User: The target is an archaeal ParB/Sulfiredoxin domain-containing protein: MKDLKLETKILFLNELKSHEQVEKNRLEALTKEIKEDGILKKAIAVDAKNLIIIDGHHRVEALKILGYKKVPVCLFNYNSPLIEIYSFDGGKGISKEEVIKAALAGRKFPPRTTKHMVRLDNGSLVHISELEDNVNIPLENLL

The starting binder is a nanobody: QVQLQESGGGLVQAGGSLRLSCAASGNIDDILGIGWYRQAPGKEREFVAAILFGGLTNYADSVKGRFTISRDNAKNTVYLQMNSLKPEDTAVYYCASNGGEYWGQGTQVTVSS

Predicted structure:
């Protein structure tokens, strides 16, 4: 786990690069939830080197629709072998190099293409979202 | 690829109204909503209003109650009805797809005293 999760900070949304499309119904439900909450509960997961969204595409889009400019991010060392990509059908997913190439080229995979998992010290796999910090930041701080 | 084209800008007296249109064409299944933004001279671009194609709307506090965003699904067009216009509403207005990936070229709105 050392050198995997680096720091949590606030970044501008326009600094981030997407690699995956969002789903219509999830986006609408999440946007309503965030608006009603008045806070953003968890930071999103972002690659420190290229500022590619690893997890949180729906939260980013929801914040844009709500008129905010910033988002709390947990920066990760995406090159770490502890981060593995799986497909939702249970096999190995696409490579991290393919994610990076797509994001830098402005191309997005279909929804549910990338499932970013982290290998913990005890050998178990968890979704990278389990490593996102709870920040509970008021939305007015994201203007 | 999606193309967005704004129209309906112009010169109007304070207290007047304008309706802006944002027509979307191309691969429109890739967009989930349309937002309006504006930029006045010497200021940063700011959010005005957005509509998700499932019906959710959101407005900046500065325009709430005066501006109404709506959608005509049959024409793939989003409208911004701007009522009770003030000189401080003077700006170039842009429409953008959700995510900011596709932007229109902008339409000037000028509100005179």
């Amino acid at each position: 786990m050392k050198d995997l999760k680096l720091e949590t900070k606030i970044l501008f949304l326009n600094e981030l690069k997407s690699h995956e499309q969002v789903e219509k119904n999830r986006l609408e439900a999440l946007t309503k939830e965030i608006k009603e909450d008045g806070i953003l509960k968890k930071a999103i997961a972002v690659d420190a080197k290229n500022l590619i969204i690893i997890d949180g595409h729906h939260r980013v889009e929801a914040l844009k629709i709500l008129g905010y400019k910033k988002v709390p991010v947990c920066l990760f060392n995406y090159n770490s072998p502890l981060i593995e990509i799986y497909s939702f059908d249970g096999g190995k997913g696409i490579s991290k190099e393919e994610v990076i190439k797509a994001a830098l080229a402005g191309r997005k995979f279909p929804p549910r293409t990338t499932k970013h998992m982290v290998r913990l010290d005890n050998g178990s796999l968890v979704h990278i979202s389990e490593l996102e910090d709870n920040v509970n930041i008021p939305l007015e701080n994201l203007l | 690829q999606v193309q967005l084209q704004e129209s309906g800008g112009g010169l109007v007296q304070a207290g007047g109204s304008l309706r802006l249109s944002c027509a979307a064409s191309g691969n429109i299944d890739d967009i989930l909503g349309i937002g309006w933004y504006r930029q006045a001279p010497g200021k940063e671009r700011e959010f005005v209003a957005a509509i998700l194609f499932g019906g959710l709307t959101n407005y900046a506090d500065s325009v709430k109650g005066r501006f109404t965003i709506s959608r005509d699904n049959a024409k793939n067009t989003v409208y911004l009805q701007m009522n009770s216009l003030k000189p401080e509403d003077t700006a170039v207005y842009y429409c953008a797809s959700n995510g900011g990936e596709y932007w229109g070229q902008g339409t000037q709105v000028t509100v005179s005293s």

Where do they meet?

Reply: Mostly on the target's helices, across Lys24 to Lys35 and Glu61 to Leu66. The nanobody, numbered sequentially, contributes Leu32 from CDR1 and several CDR2 residues, with further contacts from the framework and CDR3. Every structure and outcome here is a computed prediction, and none is a laboratory measurement.

User: How does the first round, Gly33Tyr/Asn98Asp/Gly99Ala, fare?

Reply: It ranks lower than the starting design, which stays the template, the best design so far on which each round builds. In CDR1, Tyr33 gains a hydrogen bond to target Glu61 and rests against Ile65, where glycine had no stable contact. In CDR3, Ala99 meets target Lys64, while position 98 still only grazes Glu61. These added contacts do not explain the decline.

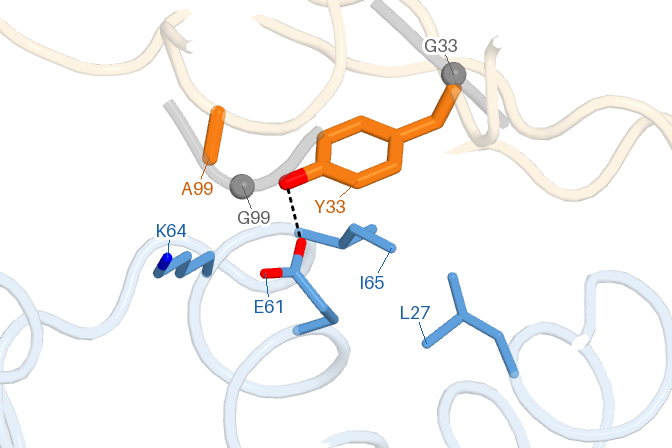
Gly33Tyr and Gly99Ala near target Glu61, Lys64 and Ile65, with old side chains gray, new ones orange and target residues blue. Dashes in these pictures mark polar contacts in a single prediction; only those that persist from model to model count as bonds in the text.

User: What about Leu52Phe/Leu56Ile/Gly99Ala?

Reply: It ranks far lower. The template's CDR2 leucines cover the target's helices, Leu52 at Leu27, Glu28 and Ile65, and Leu56 at Thr31 and Lys32. The variant keeps both positions hydrophobic yet cannot be placed reliably, and no single replacement can be blamed.

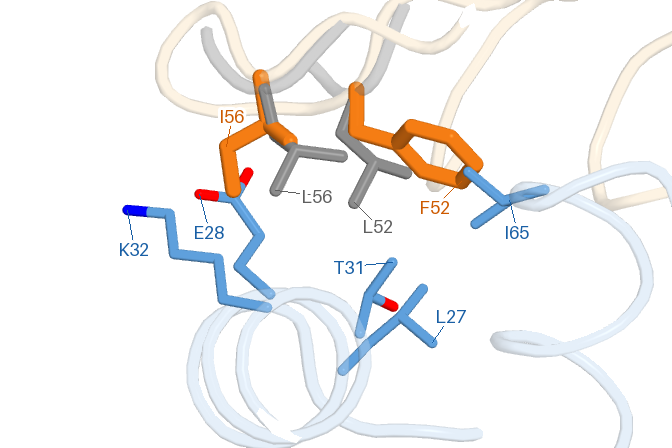
Leu52Phe and Leu56Ile overlaid on the template's pose, near target Leu27, Thr31 and Ile65.

User: And Leu52Thr/Asn58Ser/Glu101Pro?

Reply: This is predicted to be very damaging. In the template, CDR2's Asn58 hydrogen-bonds to target Lys35 and the Leu66 backbone, and CDR3's Glu101 forms a salt bridge with target Lys108. No dependable pose emerges, perhaps because these links are disturbed while threonine shrinks the nonpolar surface at 52.

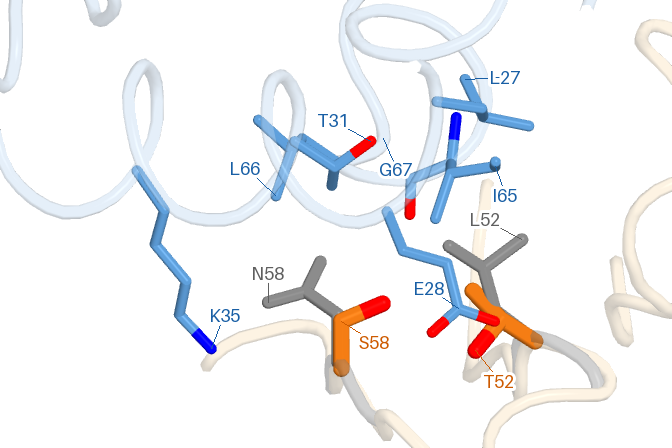
Asn58Ser and Leu52Thr on the template's pose, near target Leu27, Lys35 and Leu66.

User: What does Leu56Asn do alone?

Reply: It ranks far lower. Leucine lay against target Thr31 and Lys32, whereas the similarly sized but polar asparagine leaves the binding mode uncertain. That suggests the threonine's methyl group and the lysine's carbon chain prefer a nonpolar partner.

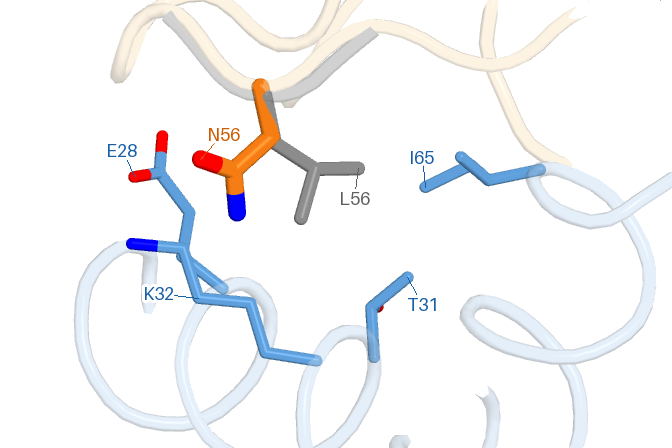
Leu56Asn on the template's pose, beside target Thr31 and Lys32.

User: How about Leu32Arg/Gly55Thr?

Reply: The pair is predicted to be strongly damaging. Binder Leu32 nestles among target Val22, Lys24 and Leu27, while CDR2's Gly55 skims Glu28. The variant has no reliable placement. Arginine may suit this greasy patch beside a lysine poorly, though losing glycine could also strain the loop.

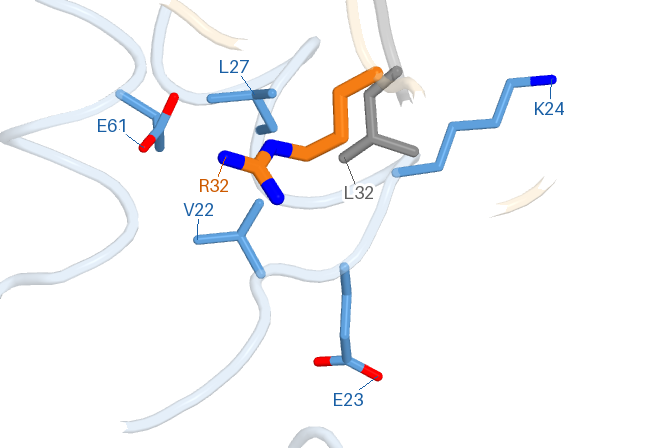
Leu32Arg on the template's pose, near target Val22, Lys24 and Leu27.

User: What happens with Leu52Arg?

Reply: It ranks far below the template. Leucine's contacts with target Leu27, Glu28 and Ile65 give way to an unresolved interface. Although Glu28 offers an opposite charge, the two hydrophobic neighbors probably make this a costly place to bury arginine.

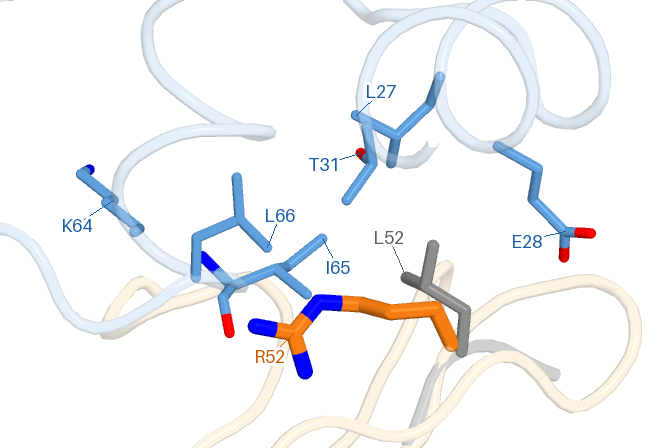
Leu52Arg on the template's pose, among target Leu27, Glu28 and Ile65.

User: And Leu52Lys/Leu56Arg?

Reply: Together they are predicted to be severely damaging. Both leucines covering the target helix from Leu27 to Lys32 become charged, and no convincing complex forms. Lost hydrophobic packing is the likely cause.

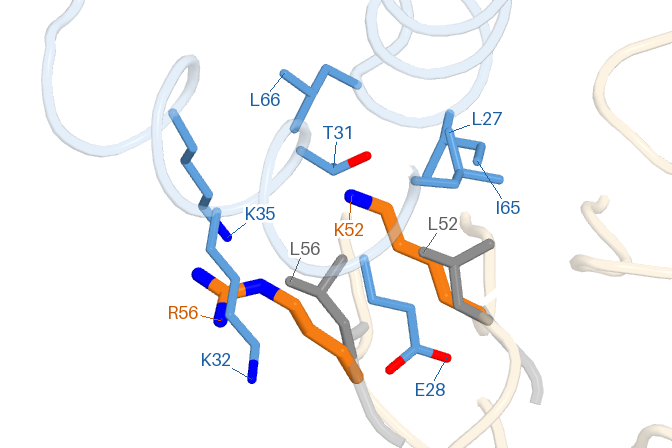
Leu52Lys/Leu56Arg on the template's pose, near target Glu28, Thr31 and Lys32.

User: Where does Leu32Asp/Gly55His/Gly99Glu land?

Reply: It ranks much lower, with no trustworthy pose. Aspartate puts a charge where leucine met target Val22 and Leu27, a plausible penalty. The two glycines had only marginal contacts, but replacing them may also contribute.

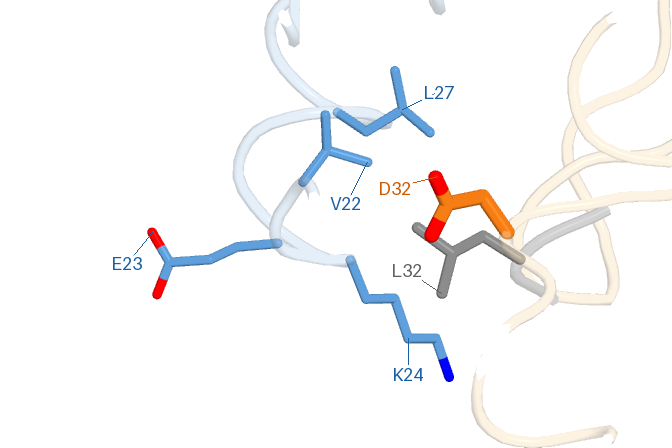
Leu32Asp on the template's pose, near target Val22, Lys24 and Leu27.

User: What about Leu52Gln?

Reply: It ranks lower. The nanobody adopts a different pose, in which Gln52 hydrogen-bonds to the backbone of target Glu15 and lies against Asn50 and Leu51. A polar amide apparently cannot anchor it at target Leu27 and Ile65 as leucine did.

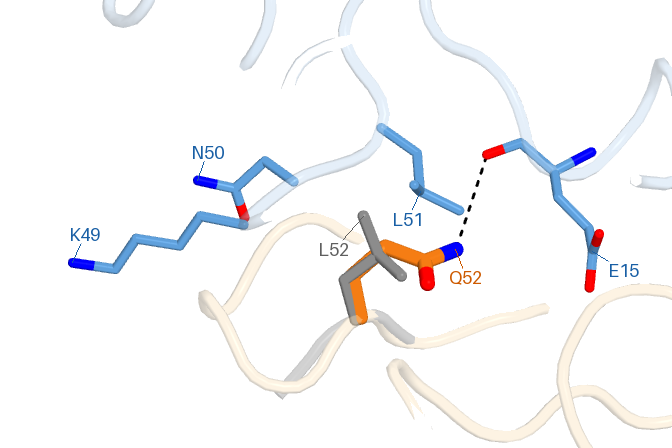
Leu52Gln with the template overlaid on the variant's pose, near target Glu15, Asn50 and Leu51.

User: How does Phe53Leu/Gly54Pro/Gly55Asn do?

Reply: This CDR2 combination is predicted to be highly damaging. In the template, Phe53 and Gly55 only brush the target, but the Gly54 backbone hydrogen-bonds to target Glu28. Proline lacks a backbone NH and restricts loop shape, which may be why the variant finds no clear position.

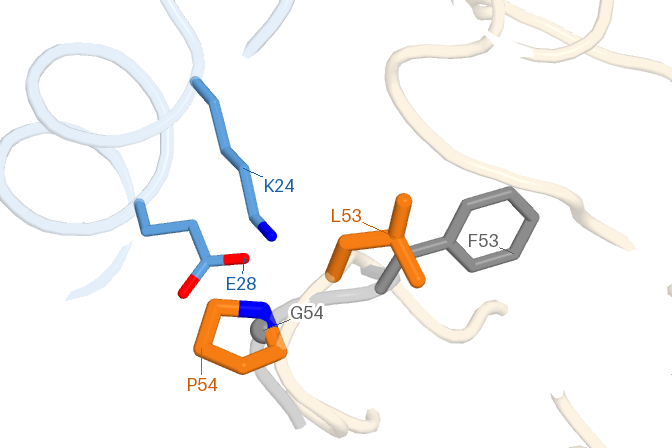
Gly54Pro and Phe53Leu on the template's pose, beside target Lys24 and Glu28.

User: And Gly33Ala?

Reply: It ranks far higher and becomes the template. The added methyl group settles against target Ile65, where glycine made no lasting contact. Other binder residues gain too: Asp29 forms a backbone hydrogen bond with target Lys24, Phe53 leans on that lysine, and Leu32 reaches target Glu61. Alanine probably fills a small gap and steadies CDR1.

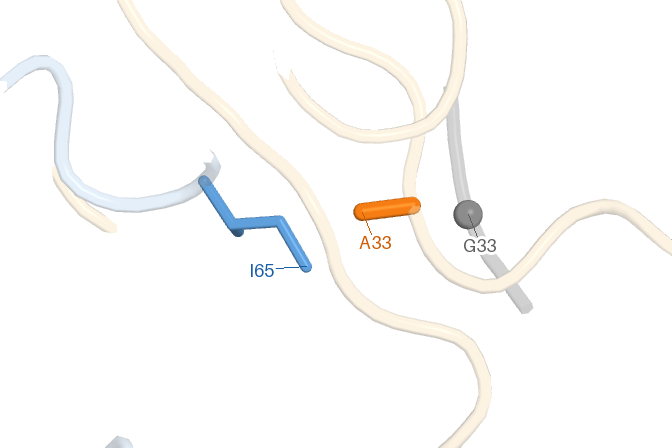
Gly33Ala beside target Ile65.

User: What comes of Gly54Arg/Asn58Tyr/Gly99Ile?

Reply: It ranks far lower than the new template. Gly54 had bonded to target Glu28, Asn58 to target Lys35 and Leu66, and Gly99 lay at the interface's edge. Three bulkier side chains may crowd the site, but the pose is too uncertain to tell.

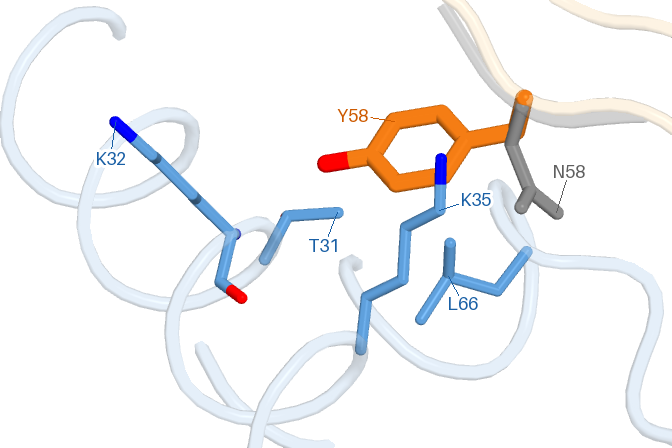
Asn58Tyr on the template's pose, near target Lys35 and Leu66.

User: How about Leu52Phe/Asn58Ser?

Reply: The pair is predicted to be advantageous and is carried forward. Phe52 keeps the template leucine's contacts with target Glu28, Thr31 and Ile65 and adds Leu27, so the ring plausibly fills this patch better. Ser58 gives up asparagine's hydrogen bonds. Meanwhile, the binder's framework engages target Ile65, with Tyr37 bonding to its backbone and Phe47 pressing against it.

Both replacements appeared earlier in much lower-ranking combinations, with other partners and without Ala33. Context seems to matter, and neither earns the credit alone.

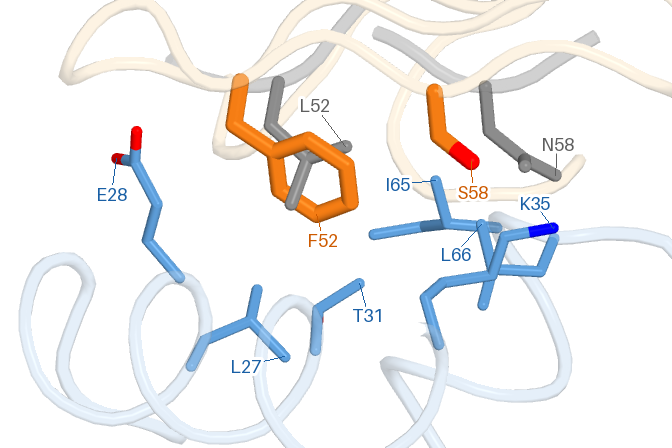
Leu52Phe/Asn58Ser near target Leu27, Lys35, Ile65 and Leu66.

User: What does Ala33Gly/Tyr59Phe do?

Reply: It ranks lower. Binder positions 33 and 47 both lose their packing against target Ile65, and CDR2's position 59 loses a faint contact with target Lys35. This fits the value of alanine's methyl group, although removing the tyrosine hydroxyl may matter too.

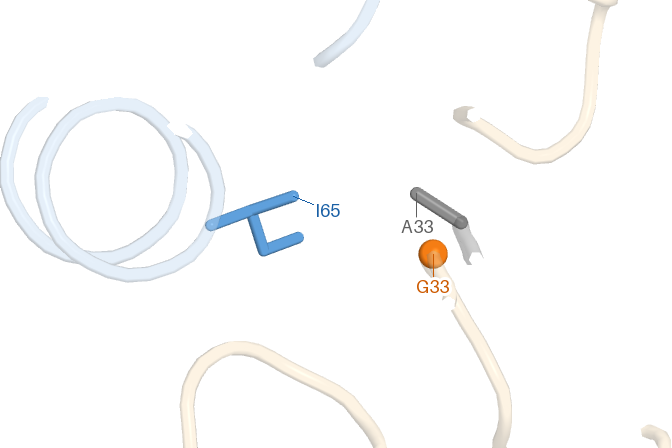
Ala33Gly beside target Ile65.

User: And Phe53Tyr/Gly54Leu/Leu56Tyr?

Reply: This ranks higher, and all three enter the template. Tyr53 stays against target Lys24 and adds a backbone hydrogen bond to Glu28. Leu54 retains glycine's backbone bond while laying a side chain over target Lys24, Asn25 and Glu28. Tyr56 preserves leucine's contacts with target Glu28, Thr31 and Lys32.

Elsewhere, binder Tyr59 gains a backbone bond to target Lys35, and Asp29 loses its bond to Lys24. Broader coverage of the helix may explain the gain, but no replacement is isolated.

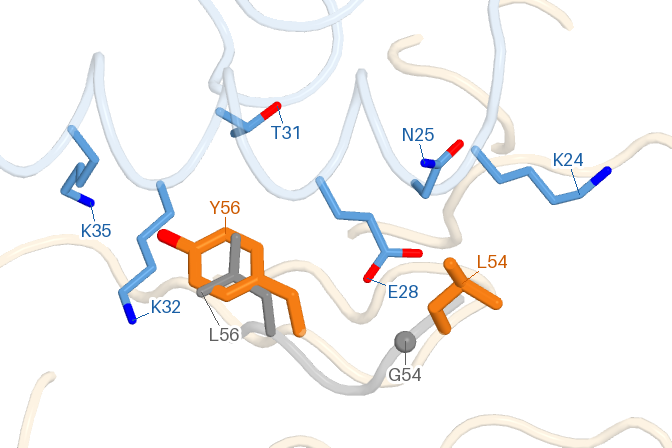
Leu56Tyr and Gly54Leu along target Lys24, Asn25, Glu28, Thr31 and Lys32.

User: How does Phe52Val/Tyr56His/Asn98Leu fare?

Reply: It is predicted to be very damaging, and the pose is unresolved. Valine is probably too short to span target Leu27, Thr31 and Ile65, and histidine offers Thr31 and Lys32 a smaller, more polar ring. Binder Asn98 made only glancing contacts, so its role is unclear.

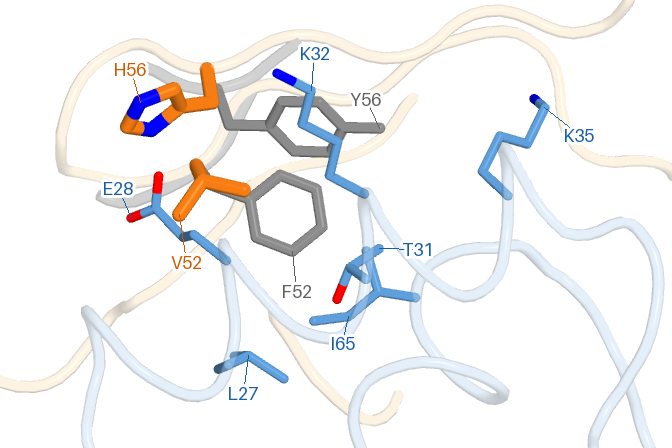
Tyr56His and Phe52Val on the template's pose, near target Leu27, Thr31, Lys32 and Ile65.

User: What about Tyr56Lys?

Reply: It ranks far lower. Tyrosine covered target Glu28, Thr31 and Lys32, and with lysine no credible arrangement emerges. Losing the ring and bringing positive charge near target Lys32 and Lys35 could both hurt.

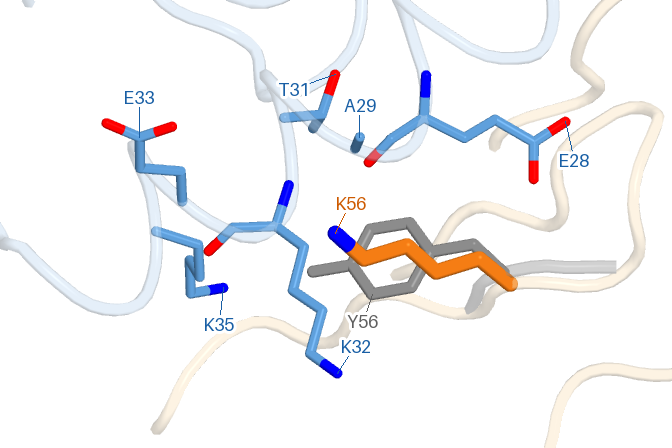
Tyr56Lys on the template's pose, near target Glu28, Thr31, Lys32 and Lys35.

User: Which design is best overall?

Reply: The one carrying Gly33Ala/Leu52Phe/Phe53Tyr/Gly54Leu/Leu56Tyr/Asn58Ser, which ranks far higher than the start and has a confidently predicted interface: QVQLQESGGGLVQAGGSLRLSCAASGNIDDILAIGWYRQAPGKEREFVAAIFYLGYTSYADSVKGRFTISRDNAKNTVYLQMNSLKPEDTAVYYCASNGGEYWGQGTQVTVSS

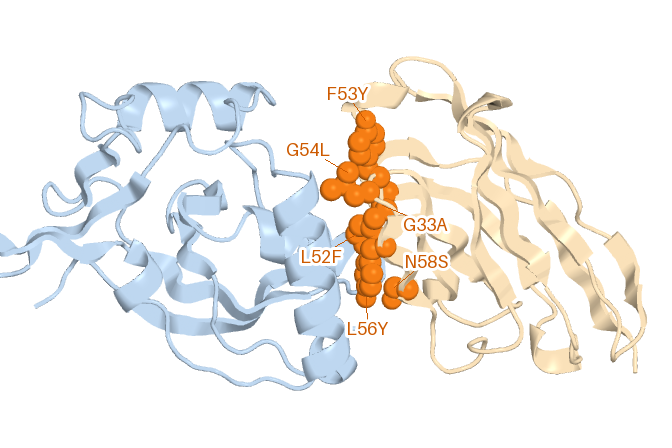
The final complex, with the target pale blue, the binder pale orange and side chains that differ from the start as orange spheres.

User: What does this target want from a binder?

Reply: The predictions favor nonpolar cover over its helices: leucine at binder position 32 against target Val22 and Leu27, a small alanine at 33 against Ile65, phenylalanine or leucine at 52 between Leu27 and Ile65, and tyrosine or leucine at 56 over Thr31 and Lys32. Only Ala33 shows its benefit in isolation.

They also favor a CDR2 backbone that hydrogen-bonds to target Glu28 from positions 53 to 56, with Tyr53 and Leu54 covering target Lys24. The framework adds support, with Tyr37 and Phe47 at target Ile65 and Glu44 in a salt bridge with target Lys69, while serine can suffice at 58.

The clearest things to avoid are charged or small polar side chains at 52 and 56. Charge at 32, proline at 54 and tyrosine at 33 or 58 also look unfavorable, though that evidence comes only from combined replacements.